The target is the phage head-tail adaptor from Bilophila, possibly just one domain of it.

Target sequence: MDIDFSDMLSDPDFVEPFTVTRREAVVFGDDYRTIESRHDAVGSIQPATPKELERLPEEDRDKETVSIHTAFPLRTGGRDTARPDRITRTKDGAAYLVASVEPWGHLGCEFVKALAQRELE

Starting minibinder sequence: SPLSPEERRLARTLVVMAPIVYEELGGESEAVRRFLRLASELGKAERPTRAMLEEARRAMEAVIAEQ

Predicted structure:
Amino acid sequence: MDIDFSDMLSDPDFVEPFTVTRREAVVFGDDYRTIESRHDAVGSIQPATPKELERLPEEDRDKETVSIHTAFPLRTGGRDTARPDRITRTKDGAAYLVASVEPWGHLGCEFVKALAQRELE
Amino acid sequence: SPLSPEERRLARTLVVMAPIVYEELGGESEAVRRFLRLASELGKAERPTRAMLEEARRAMEAVIAEQ
Repeated sequence: MDIDFSDMLSDPDFVEPFTVTRREAVVFGDDYRTIESRHDAVGSIQPATPKELERLPEEDRDKETVSIHTAFPLRTGGRDTARPDRITRTKDGAAYLVASVEPWGHLGCEFVKALAQRELE
Repeated sequence: SPLSPEERRLARTLVVMAPIVYEELGGESEAVRRFLRLASELGKAERPTRAMLEEARRAMEAVIAEQ
């Protein structure tokens, strides 16, 4: 691995703001509604490496994919009424859907590593 | 006194670096384990102090020195 930690410390753009849009479907009596919430977060957003892409289904590996390290508890969705979180980069407005989340939380660290893929129009 | 904008940026950077450092180096080094603990404490603090920031920064520098 050729990561230079000194470069990360001094890079003002290493950590960047993004918005998380979280969507949940909720039943109100006979109605079905989507509740959307927005959350501000910060983290590192970098192009996914080939090794990281191997964790995705083969049919998804040619999509534009970013790796995200953040303290925000991102989720992939797909359980009951949950939908994948949408990440919107503040700097350019690019949007991604969270595709996988790795468990990084252990002993006092509440961090998430996630892969997110560019949202199709 | 509250942290300056630059100090808040450094704090956010250190917190986000923690999972990257662990992913790359693992937890066998005492310097790494110390950094992870201090960065976690820094990230959990509602009002982090300058002392907390400096401890985490120095711990990260110790990790760098081992490389």

Every structure and binding effect here is a computed prediction, plausible but not measured.

Problem: What do the replacements V16M, S40G and K44R do together? In the binder's first helix, Val16 rests against the target's Phe14, Val15, Gly43, Ser44 and His69. In the second, Ser40 and Lys44 skim the target's loop around Gly108.

Solution: Computed binding holds steady, and the starting design remains the current lead. Met16 trades the target's Ser44 for Phe111, and Arg44 hydrogen-bonds to the backbone of target Leu107, but the binder's Ala18 loses Phe111. Gains and losses may cancel.

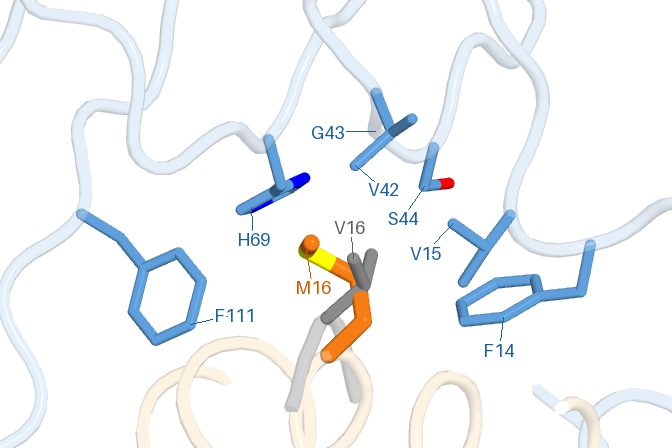
V16M near target Phe14, His69 and Phe111, with the old side chain gray, the new one orange and target residues blue. Only one of the repeated predictions is pictured each time, with dashes for its possible hydrogen bonds; a bond that most other predictions lack is treated as absent in the text.

Problem: How do P19L, Y22V and L36Y fare? The binder's Pro19 touches target His69 and Phe111, Tyr22 meets Trp104, and Leu36, in the second helix, brushes Cys109.

Solution: The modelled interface deteriorates. Tyr36 hydrogen-bonds to the backbone of target Trp104, and Leu19 reaches Thr70, yet the binder's Thr13 and Met17 both lose target Phe14. The added bulk may lift the first helix off that ring.

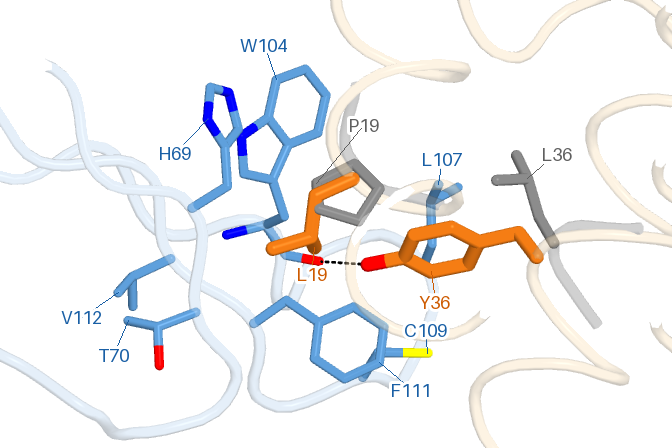
P19L and L36Y beside target His69, Trp104, Leu107 and Phe111.

Problem: What about I20F alone? Ile20, in the binder's first helix, lies among the target's Met8, Phe14 and His69.

Solution: Predicted affinity rises, and this variant becomes the current lead. Phe20 keeps those partners and adds target Ser44. Although some neighboring contacts drop away, a flat ring probably fills this partly aromatic pocket better than a branched chain.

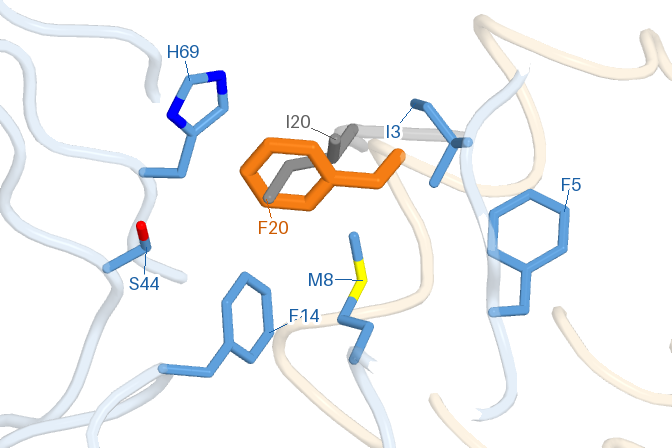
I20F among target Met8, Phe14, Ser44 and His69.

Problem: What follows from V16I? The binder's Val16 now contacts target Phe14, Val15, Gly43 and Ser44.

Solution: Computed binding is about the same, so the replacement is not kept. Ile16 also reaches target Phe111. The site seems to have room for another carbon without rewarding it.

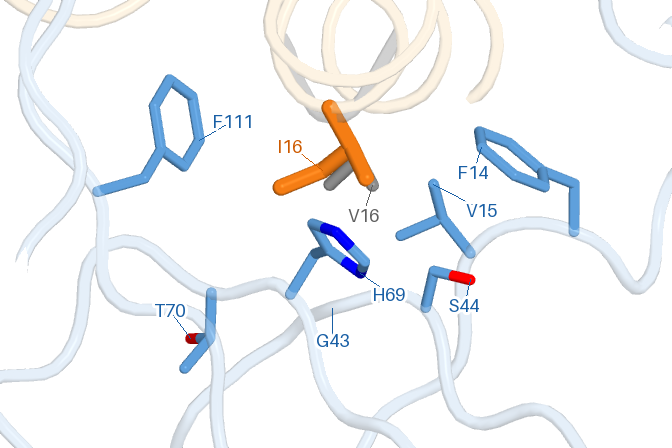
V16I beside target Phe14, Val15, Ser44 and Phe111.

Problem: How does the binder respond to M17L? Met17 stretches from its first helix across the target's Phe5, Met8, Leu9 and Phe14.

Solution: Computed binding goes down sharply. Leu17 misses target Phe5, and farther along, the binder's Tyr22 loses a hydrogen bond to target His106. Leucine is hydrophobic too, but it probably lacks the reach and flexibility that methionine brings to this patch.

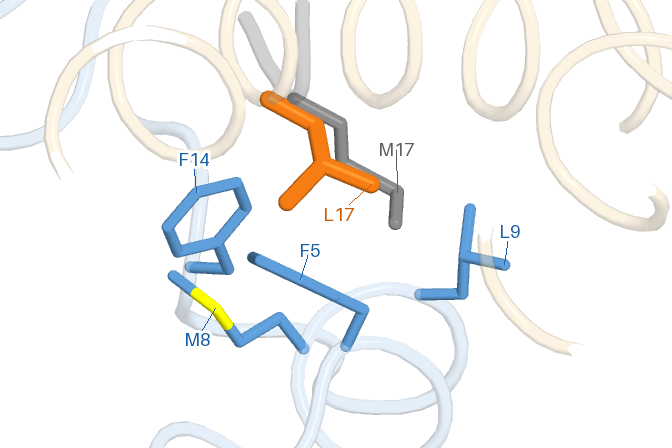
M17L with target Phe5, Met8, Leu9 and Phe14.

Problem: What happens with P19F, F20W and E23Y? In the current lead, Pro19 touches target Trp104 and Phe111, Phe20 occupies the pocket by Phe14 and His69, and Glu23 hydrogen-bonds to Trp104.

Solution: The set is predicted to impair binding severely, and the binder has no reliable placement. Enlarging three side chains on one helix face may overcrowd it, though none can be blamed individually.

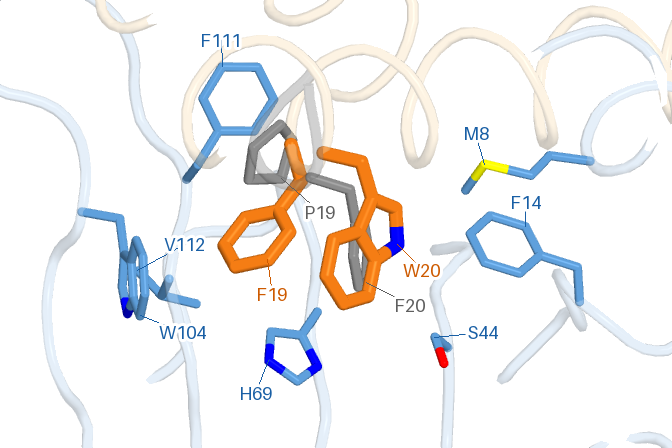
F20W and P19F near target Phe14, His69, Trp104 and Phe111.

Problem: Where do P19K, L25V and M60L take the design? The binder's Pro19 sits against target Trp104 and Phe111, while Leu25 and the third helix's Met60 both touch target Phe5.

Solution: Predicted affinity falls a long way. Lys19 keeps the old partners and adds target His69, Val25 still meets Phe5, and Leu60 switches to Leu9. Thinner cover over Phe5, or a charge among aromatic rings, could be responsible.

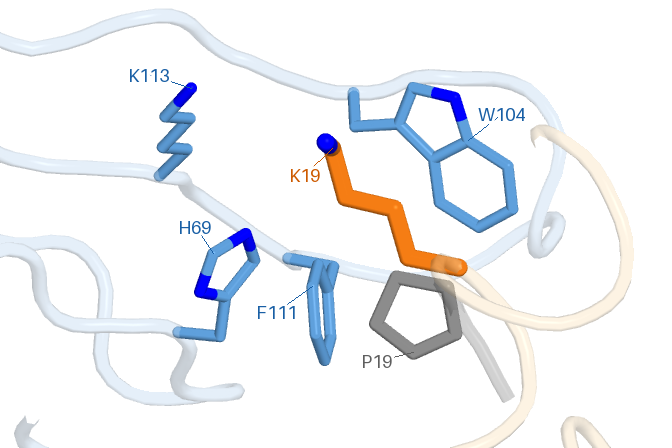
P19K beside target His69, Trp104, Phe111 and Lys113.

Problem: What is the effect of M17F, P19L and S40N? The binder's Met17 spans the patch around target Met8, Pro19 meets Trp104 and Phe111, and Ser40 hydrogen-bonds to the backbone of Gly108.

Solution: This combination is expected to hurt badly. Asn40 preserves the hydrogen bond, but Phe17 loses target Met8 and Leu19 loses Trp104. The binder shifts, taking its Leu10, Thr13 and Leu14 off target Leu9, perhaps because the bulkier side chains cannot fit the old position.

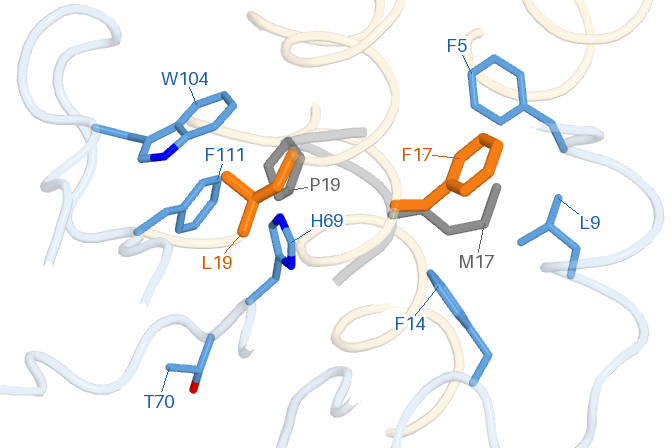
M17F and P19L with target Phe5, Leu9, Phe14, His69 and Phe111.

Problem: How do T13I, L25I and I64V compare with the current lead? The binder's Thr13 touches target Leu9, and both Leu25 and the third helix's Ile64 lean on Phe5.

Solution: The modelled interface deteriorates markedly. Ile13 adds target Phe14 and Val64 keeps Phe5, but Ile25 leaves Phe5 and only grazes Ile3. The binder's Leu10 and Leu14 also lose target Leu9. This hydrophobic patch appears sensitive to side-chain shape.

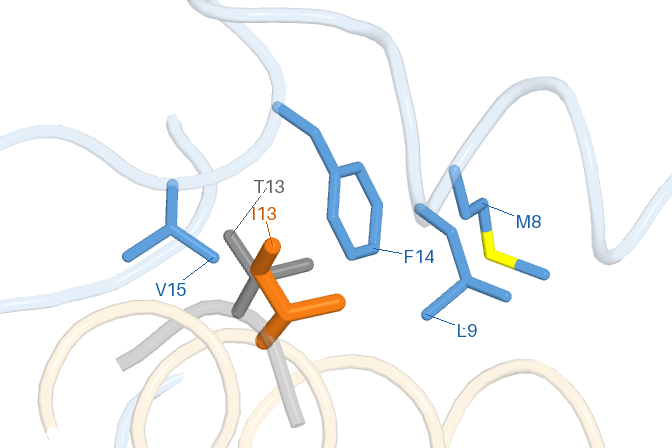
T13I near target Met8, Leu9, Phe14 and Val15.

Problem: What comes of F20R, V21D and E24I? The binder's Phe20 fills the pocket by target Phe14, Val21 touches Phe5, and Glu24 lies along Ile3 and Phe5, near the like-charged Asp2.

Solution: Computed binding goes down steeply, and no dependable bound arrangement emerges. Burying the charges of Arg20 and Asp21 against greasy surfaces would likely cost more than removing the repulsion at position 24 could repay.

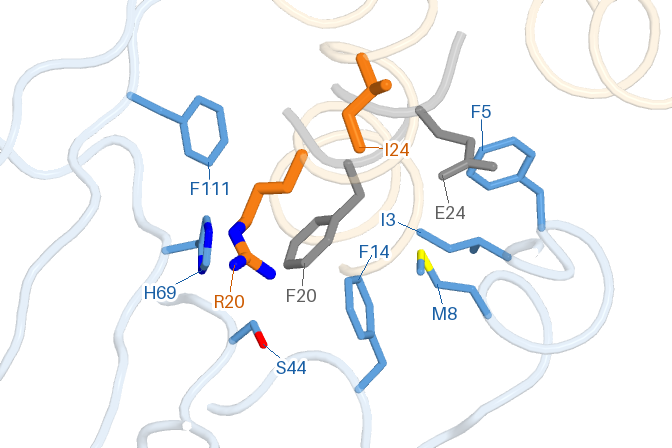
F20R and E24I near target Ile3, Phe5, Phe14 and His69, with the variant overlaid on the earlier design's pose.

Problem: And V16A, L25F and L36Y? The binder's Val16 contacts target Phe14 and Ser44, Leu25 meets Phe5, and Leu36 now rests on Leu107 and Cys109.

Solution: Predicted affinity falls heavily, leaving the binder's position uncertain. Alanine may open a gap while the new rings crowd their sites, but this round cannot separate those effects.

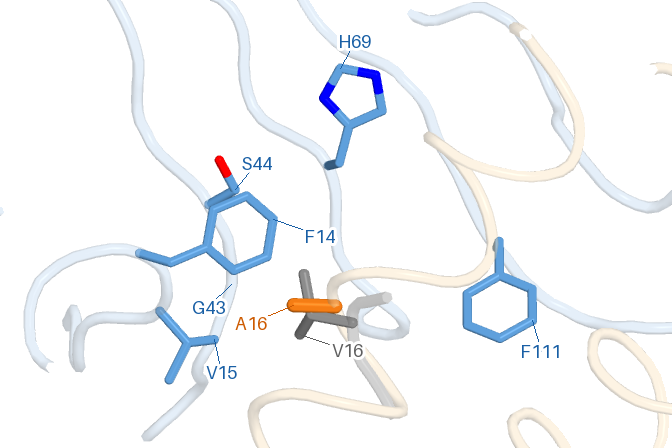
V16A with target Phe14, Val15, Gly43 and Ser44.

Problem: What does L10Q do by itself? Leu10, early in the binder's first helix, touches only the target's Leu9.

Solution: It is expected to hurt a great deal. Gln10 finds no lasting partner, and the binder's Arg33 and Leu36 lose target Leu107. Leucine may help seat the whole binder, though so modest a contact hardly explains the size of the drop.

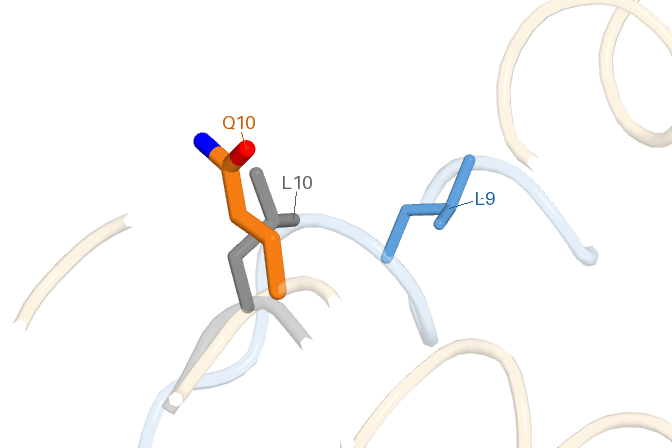
L10Q beside target Leu9.

Problem: How do P19A, F20K and E24D play out? The binder's Pro19 meets target Trp104 and Phe111, Phe20 touches Met8, Phe14, Ser44 and His69, and Glu24 runs along Ile3 and Phe5.

Solution: Together they are predicted to impair binding greatly. Ala19 keeps its partners, but Lys20 gives up target Met8 and Ser44, and the shorter Asp24 loses Phe5. A charged, flexible chain is probably a poor substitute for the ring at position 20.

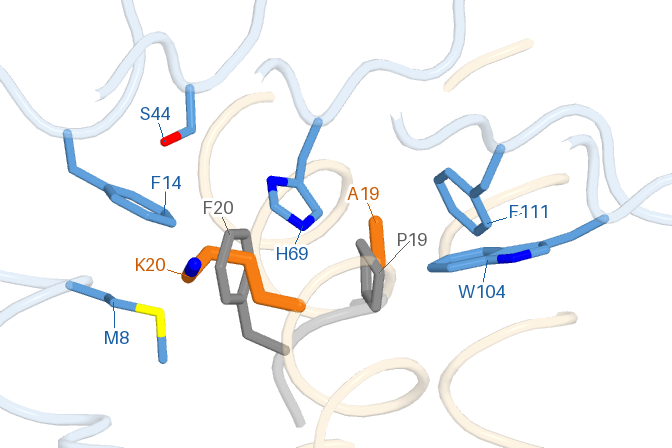
F20K and P19A near target Phe14, His69, Trp104 and Phe111.

Problem: What changes with V16Q, F20Y and K44R? The binder's Val16 and Phe20 both touch target Phe14 and Ser44, while Lys44 just brushes Gly108.

Solution: The modelled interface improves, making this the current lead. Gln16 hydrogen-bonds to target Ser44 and the backbone of His69. Tyr20 bonds to Ser44 and His69 and extends to Ile3 and Gln46, while Arg44 bonds to the backbone of Gly108. The new residues likely satisfy polar groups on the target while preserving the hydrophobic fit.

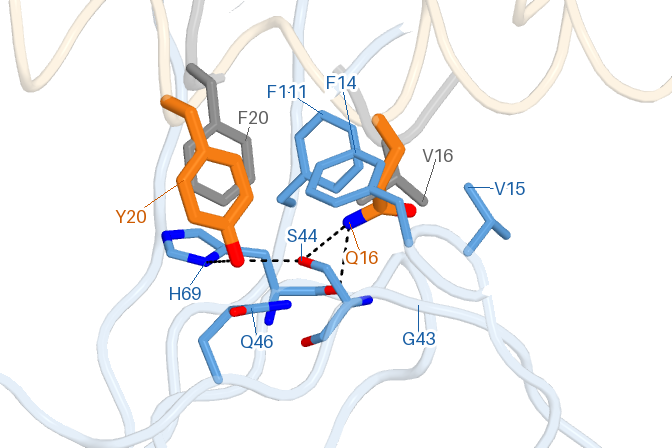
F20Y and V16Q among target Phe14, Ser44, Gln46 and His69.

Problem: What results from R12L, Y22L and I64Y? The binder's Arg12 skims target Val15, Tyr22 lies against Trp104 and hydrogen-bonds to His106, and Ile64 touches Phe5.

Solution: Computed binding goes down drastically, with no trustworthy docking position. Leucine cannot supply Tyr22's hydrogen bond, and Tyr64 may be too large, but the cause is unresolved.

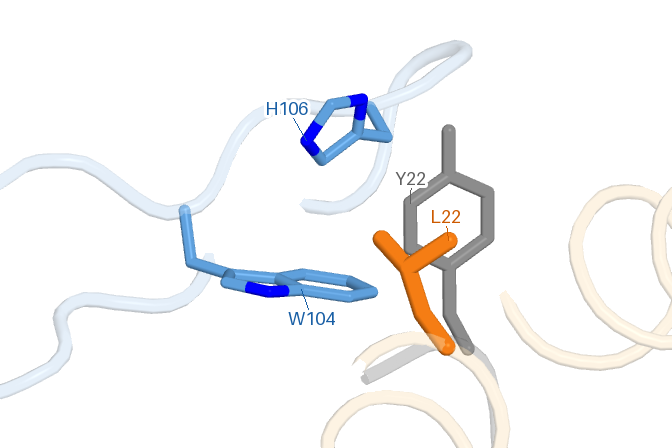
Y22L beside target Trp104 and His106.

Problem: What about L10A, Y22M and E24D? The binder's Leu10 now only grazes target Leu9, Tyr22 engages Trp104 and His106, and Glu24 contacts Ile3 and Phe5.

Solution: Predicted affinity falls far below the current lead's. Ala10 has no stable target contact, and Met22 keeps its neighbors but loses the hydrogen bond to target His106. Asp24 retains its partners, so the other replacements are the likelier causes.

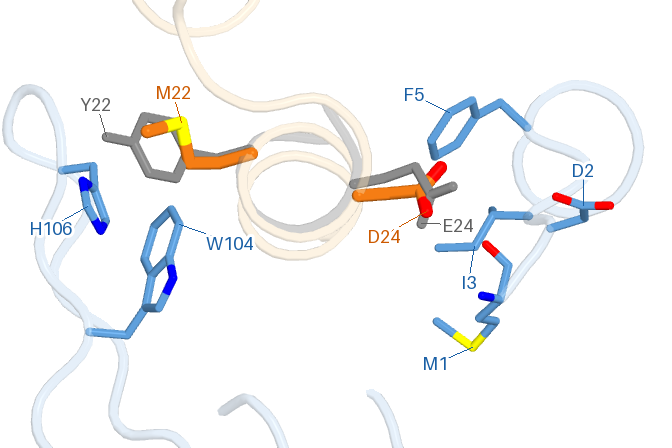
E24D and Y22M with target Ile3, Phe5, Trp104 and His106.

Problem: What does Y20F do to the current lead? The binder's Tyr20 hydrogen-bonds to target Ser44 and His69, and touches Ile3, Met8, Phe14 and Gln46.

Solution: Removing the hydroxyl is predicted to impair binding, so tyrosine stays. Phe20 loses those hydrogen bonds along with target Ile3 and Gln46, and the binder's Gln16 no longer bonds to Ser44. This isolates a contribution from the hydroxyl, which probably organizes the local polar network.

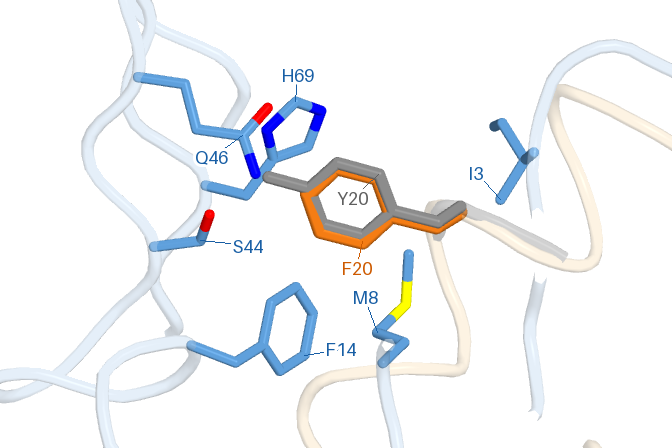
Y20F among target Ile3, Phe14, Ser44, Gln46 and His69.

The best design overall carries V16Q, I20Y and K44R. It has a confidently modelled interface and is predicted to bind far better than the start.

Final sequence: SPLSPEERRLARTLVQMAPYVYEELGGESEAVRRFLRLASELGRAERPTRAMLEEARRAMEAVIAEQ

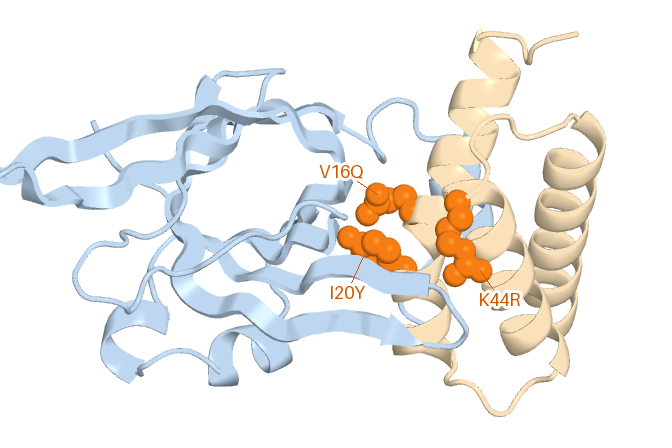
The final complex, with the target pale blue, the binder pale orange and side chains that differ from the start as orange spheres.

The predictions favor a binder whose first helix carries most of the interface. Position 20 wants an aromatic ring against target Met8 and Phe14, preferably tyrosine, whose hydroxyl reaches Ser44 and His69. Position 17 wants a long, flexible hydrophobe such as methionine, and position 10 does best as leucine. Gln16 and Arg44 add hydrogen bonds, although neither was tested alone.

With less certainty, the predictions also favor compact Pro19 by target Trp104 and Phe111, Tyr22 bonded to His106, and hydrophobic cover for Phe5 from the binder's Val21, Leu25, Met60 and Ile64. They argue against charges in the hydrophobic pockets, several bulky additions at once, and assuming that similar hydrophobes are interchangeable.